# Editing a nanobody against a NusA-like factor

The target was the NusA-like transcription termination signal-binding factor from the DPANN group.

Target sequence: MTTLKYDLEVLGYMNYFKRVTKLNPKDCFTAGESIVFFAPEGKAGLAIGKNGQNVALLQDKLKKNIKVMEFGDDAEKLIANYVFPLKPASISISERSGKRIIEIKFNYPRERRSLLANTQTKLKQLKTIVNRYHPEIADLRVLQ

Starting nanobody, numbered sequentially rather than by an antibody scheme: EVQLVESGGGLVQAGGSLRLSCVASGITFDSYFMAWYRQPPGNERDWVATIVFRYTFYADSVKGRFTVSRDNAKNTLYLQMNSLEPEDTATYYCWDHDRRIWGQGTLVTVSS

Every structure and binding outcome here is a prediction, with no experimental measurement behind it.

## Candidate 1: Y32N+F53Y

Predicted binding for Y32N+F53Y was far weaker than for the starting design, our first baseline. Y32 in CDR1 had rested against target V55, K67, V68 and M69, hydrogen-bonding to V68's backbone, while F53 in CDR2 touched a patch including M69 and F84. The variant could not be placed reliably, and neither edit could be singled out.

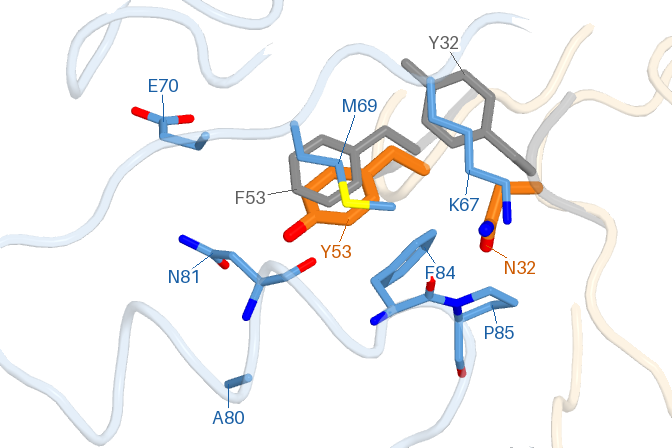
Y32N+F53Y laid onto the earlier pose near target K67, M69 and F84, with old side chains gray, new ones orange and target residues blue. Throughout, dashed lines are the polar contacts of just the one model drawn; the text follows the consensus of the predictions, so the two can differ.

## Candidate 2: F57V+D98Q

The modelled interaction of F57V+D98Q lost much of the baseline's strength. F57 in CDR2 had covered target G49, K50 and N51, and the backbone of D98 in CDR3 had hydrogen-bonded to target N65. No dependable pose emerged, though valine plausibly covered too little of that loop.

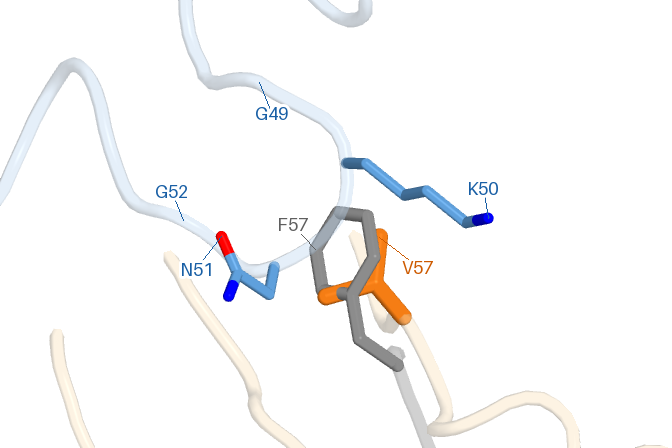
F57V beside target G49, K50 and N51.

## Candidate 3: T50L+V52I

According to the prediction, T50L+V52I bound better than the baseline. In CDR2, L50 kept contact with target N51 without threonine's hydrogen bond, and I52 stayed against target I48. Larger hydrophobic side chains may have fitted more snugly.

Elsewhere, binder D30 gained contact with target L86 and a hydrogen bond to S114, and binder D98 formed a salt bridge with K67. Binder Y32 and F33 lost contact with target V55 and G52, respectively, and W47 lost its hydrogen bond to N51. Both edits were carried forward.

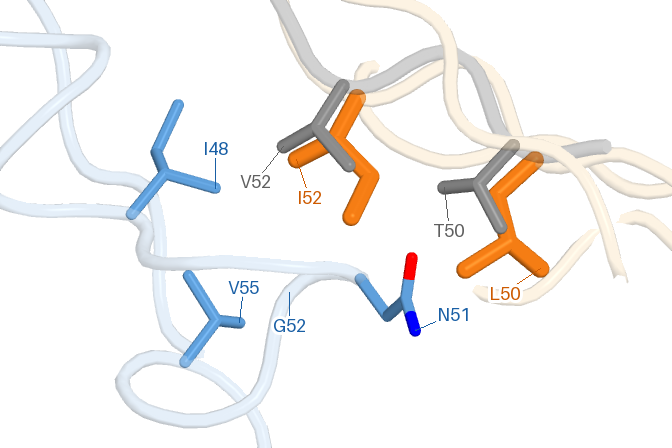
T50L+V52I near target I48 and N51.

## Candidate 4: S31W+R54S

With S31W+R54S engineered in, the nanobody was expected to be a much looser partner, and its position became uncertain. S31 in CDR1 had only grazed target P85. R54 in CDR2 had salt-bridged target E70, hydrogen-bonded to N81 and leaned on F84. Serine's short reach or tryptophan's bulk could have been responsible.

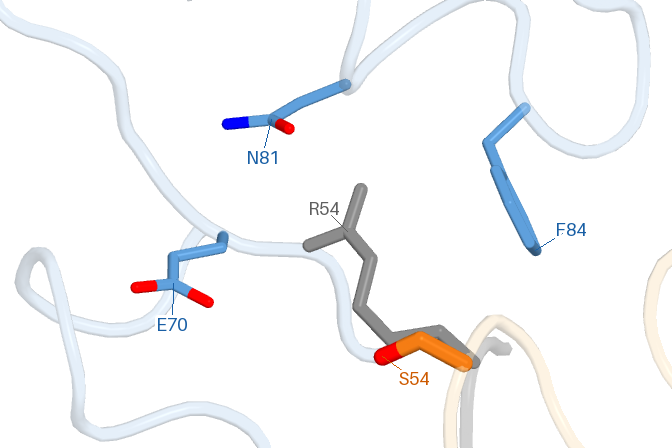
R54S laid onto the earlier pose near target E70, N81 and F84.

## Candidate 5: F33L

F33L weakened the predicted interaction. Both side chains at this CDR1 position merely brushed target V55, but binder L50 lost its contact with target N51. The ring may have helped support the neighboring interface.

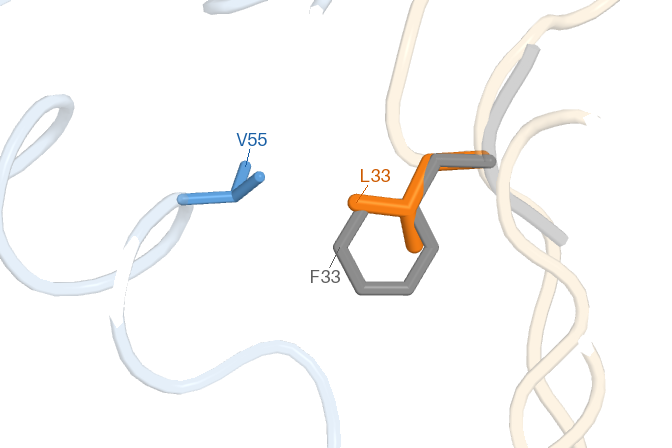
F33L beside target V55.

## Candidate 6: L50I+Y55F

Predicted affinity for L50I+Y55F was essentially unaltered, so the baseline stayed. I50 made only glancing contact with target N51. In CDR2, F55 retained tyrosine's contacts with target A44, G45 and I48 but lost the hydrogen bond to G45's backbone, suggesting that the hydroxyl was dispensable.

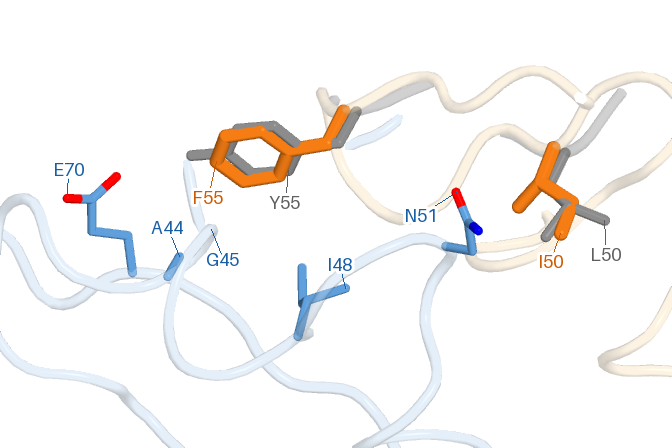
L50I+Y55F near target A44, G45, I48 and N51.

## Candidate 7: F29L+F33Y

Computed binding for F29L+F33Y was stronger than for the baseline. Position 29 in CDR1 still only skimmed target P85, but Y33 settled against target V55, and binder F53 gained contact with target N81. Tyrosine's extra reach may have helped, though neither edit was tested alone. The pair joined the baseline.

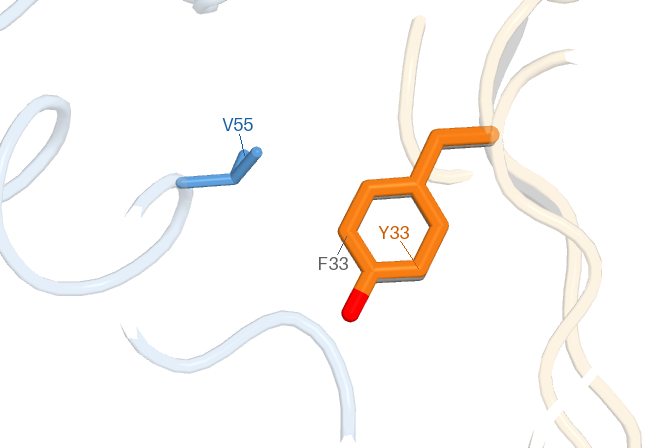
F33Y beside target V55.

## Candidate 8: Y32R

The modelled interaction of Y32R lost a great deal of strength, with no trustworthy pose. Tyrosine had lain along the target strand from K67 to M69 and hydrogen-bonded to its backbone. Arginine probably fitted that surface poorly, and its charge may have been unwelcome beside K67.

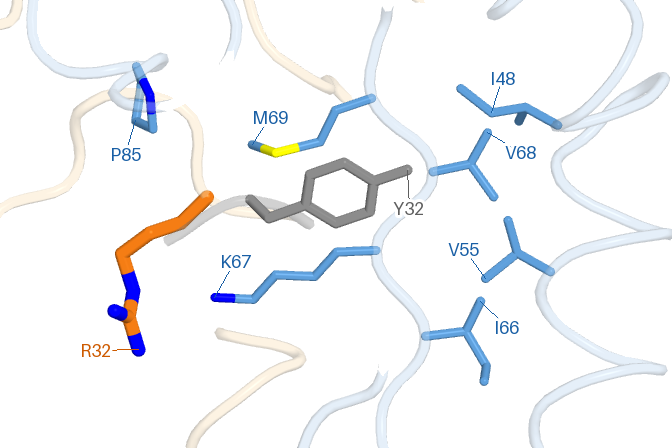
Y32R laid onto the earlier pose near target K67, V68 and M69.

## Candidate 9: D30P+Y58E

D30P+Y58E was predicted to bind far worse than the baseline. P30 in CDR1 touched target P85 and L86 but lost aspartate's hydrogen bond to S114. Binder T28 lost its contact with S114 and its hydrogen bond to target R110's backbone, while L50 left target N51. Position 58 in CDR2 stayed at the fringe of N51. Proline may have distorted CDR1, although Y58E could also have contributed.

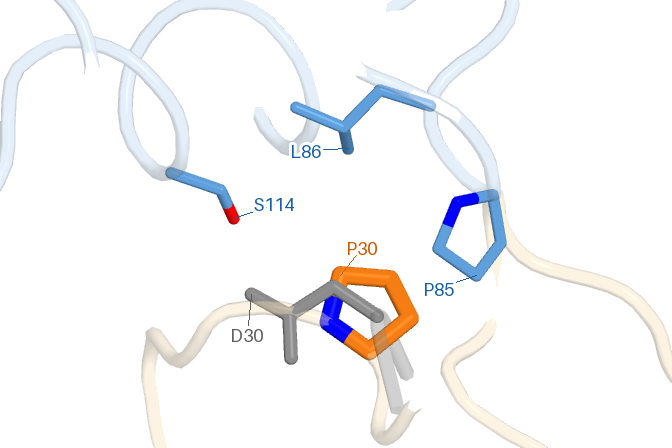
D30P near target P85, L86 and S114.

## Candidate 10: Y33R+Y58R

Introducing Y33R+Y58R was expected to make a much looser partner, and no convincing complex formed. Y33 had rested on target V55, while Y58 scarcely reached target N51. Charge beside a hydrophobic valine was one possible cause.

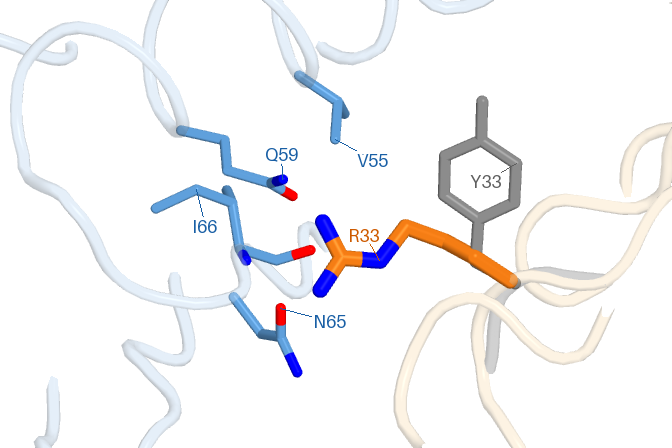
Y33R laid onto the earlier pose near target V55 and Q59.

## Candidate 11: D30E

D30E weakened the modelled interaction. Glutamate kept the hydrogen bond to target S114 but touched P85 instead of L86, and binder T28 lost contact with S114. With the charge unchanged, the extra length seemed the likely problem.

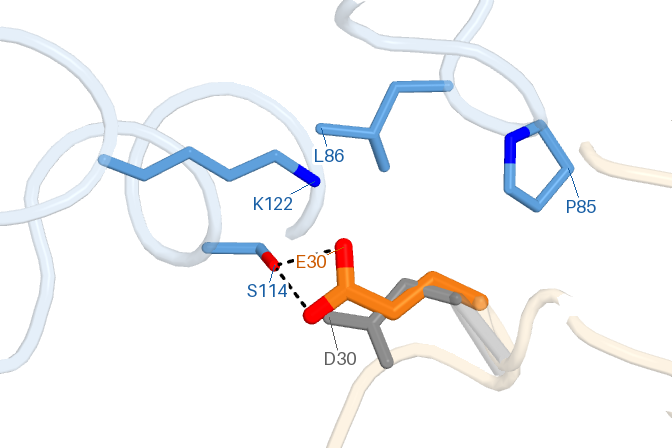
D30E near target P85, L86 and S114.

## Candidate 12: F53Y

Predicted affinity for F53Y improved, and it became the baseline. The ring stayed against target A44, M69, E70 and F84 and also reached I48. Y53 added hydrogen bonds to the backbones of target E70 and N81, suggesting that its hydroxyl found polar partners within a largely hydrophobic site. In hindsight, Y32N was the likelier trouble in candidate 1, although that background differed.

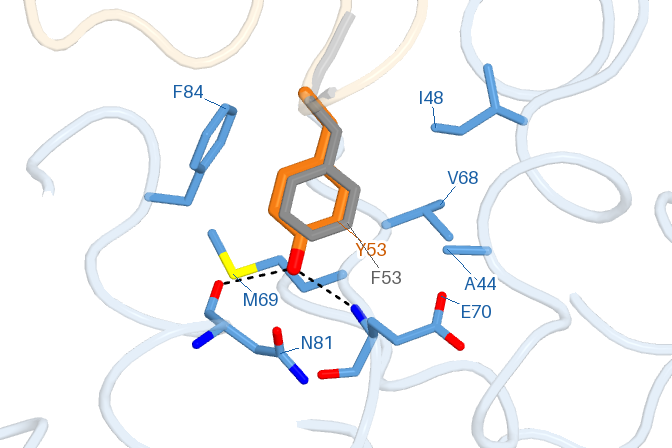
F53Y among target I48, M69, E70, N81 and F84.

## Candidate 13: Y55L+F57Q

Computed binding for Y55L+F57Q fell far below the baseline. L55 kept target I48 but lost A44 and G45, including the backbone hydrogen bond. Q57 kept target K50 and hydrogen-bonded to N51's backbone, but left I48. That new bond apparently could not replace the coverage of the aromatic rings.

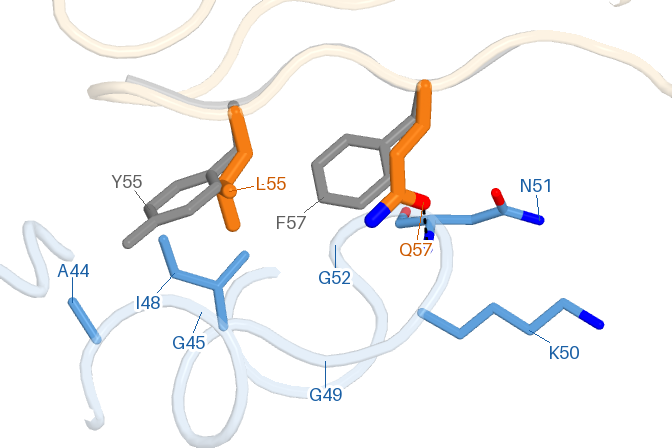
Y55L+F57Q near target G45, I48, K50 and N51.

## Candidate 14: Y55I

The predicted interaction of Y55I lost strength against the baseline. Isoleucine touched only target G45, giving up A44, I48 and the hydrogen bond, though binder F57 picked up target G49. Since phenylalanine had been tolerated in candidate 6, a flat ring seemed to suit this helix better than a branched chain.

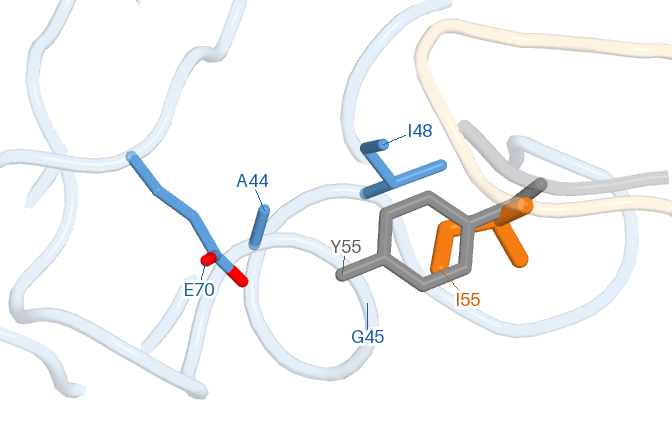
Y55I beside target A44, G45 and I48.

## Candidate 15: Y33S+Y53N

According to the model, Y33S+Y53N bound far worse. S33 made no lasting target contact, and N53 exchanged all of tyrosine's contacts for a hydrogen bond to target V68's backbone. Binder L50 also left target N51, and R54 and D98 lost their hydrogen bonds to target N81 and N65. These small polar residues probably left too much space unfilled.

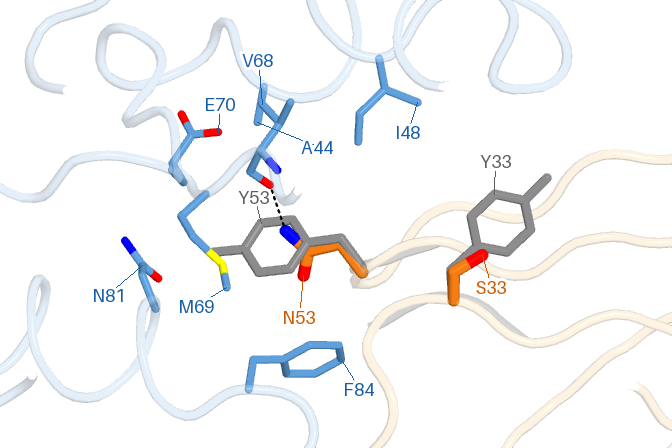
Y33S+Y53N near target V68, M69, E70 and F84.

## Candidate 16: Y32H+D98T

With Y32H+D98T, the nanobody was predicted to be a much looser partner. H32 kept target M69 but left K67 and V68, hydrogen-bonding to F84's backbone instead. T98 preserved the backbone bond to target N65 but lost the K67 salt bridge. Binder D30 left target L86 and gained a salt bridge with K122. A looser hold on the target strand could explain the drop.

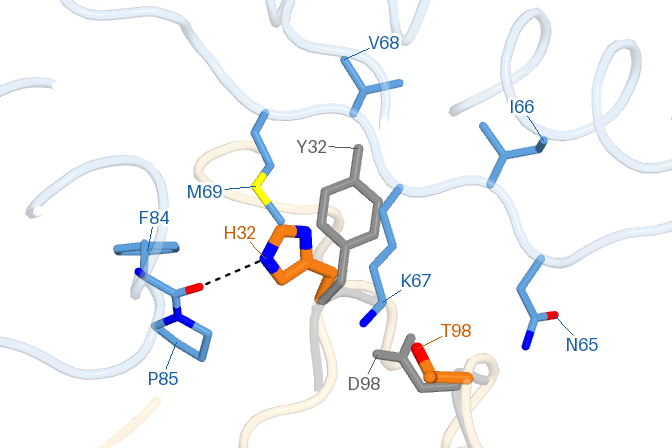
Y32H+D98T near target N65, K67, V68, M69 and F84.

## Candidate 17: D30E+Y33H

D30E+Y33H weakened the computed interaction. E30 again kept target S114 and lost L86, while H33 only brushed target V55. D30E had already been unfavorable alone, so histidine's share was unclear.

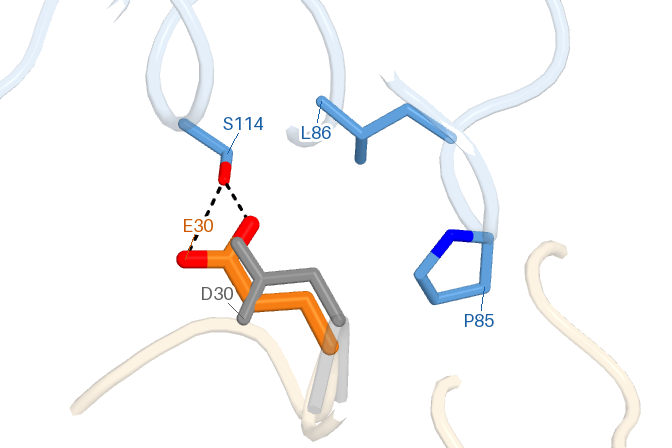
D30E near target L86 and S114.

## Candidate 18: Y32F+Y53F

Predicted affinity for Y32F+Y53F was compromised. F32 stayed on target K67 and V68 but lost M69 and the hydrogen bond to V68. F53 lost target I48 and its bonds to the E70 and N81 backbones, while binder D30 gained contact with target P85. Undoing F53Y could account for the decline, leaving the cost of Y32F uncertain.

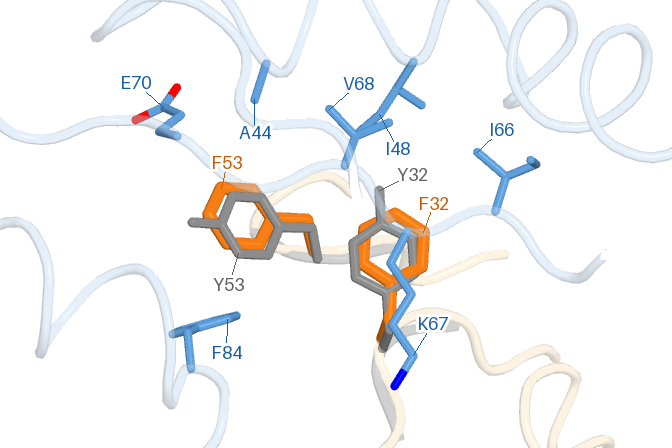
Y32F+Y53F near target I48, K67, V68, E70 and F84.

## What the target wants

The best design was candidate 12, carrying F29L+F33Y+T50L+V52I+F53Y. It had a confidently modelled interface and far better predicted binding than the start.

Final sequence: EVQLVESGGGLVQAGGSLRLSCVASGITLDSYYMAWYRQPPGNERDWVALIIYRYTFYADSVKGRFTVSRDNAKNTLYLQMNSLEPEDTATYYCWDHDRRIWGQGTLVTVSS

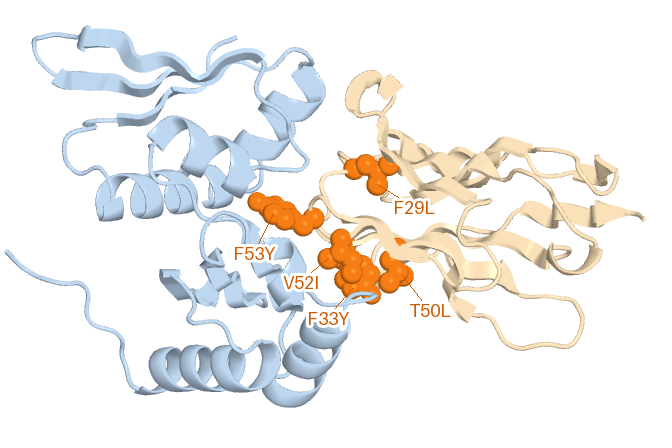
The final complex, with the target pale blue, the binder pale orange and side chains changed from the start as orange spheres.

The predictions favored an aromatic core on the binder: Y32 along target K67 to M69, Y53 reaching the E70 and N81 backbones, and tyrosine or phenylalanine at 55 over A44, G45 and I48. Y33 on target V55, F57 on K50 and N51, and hydrophobic L50 and I52 were also favored, though on evidence largely from paired edits.

Around that core, the models preferred binder D30 by target L86 and S114. They also supported keeping R54 by target N81 and F84 and D98 by K67, though neither was changed alone. Binder T28 and framework N72 made further hydrogen bonds but went untested.

The predictions argued against replacing the interface rings with small, aliphatic or charged side chains, and against glutamate or probably proline at binder position 30.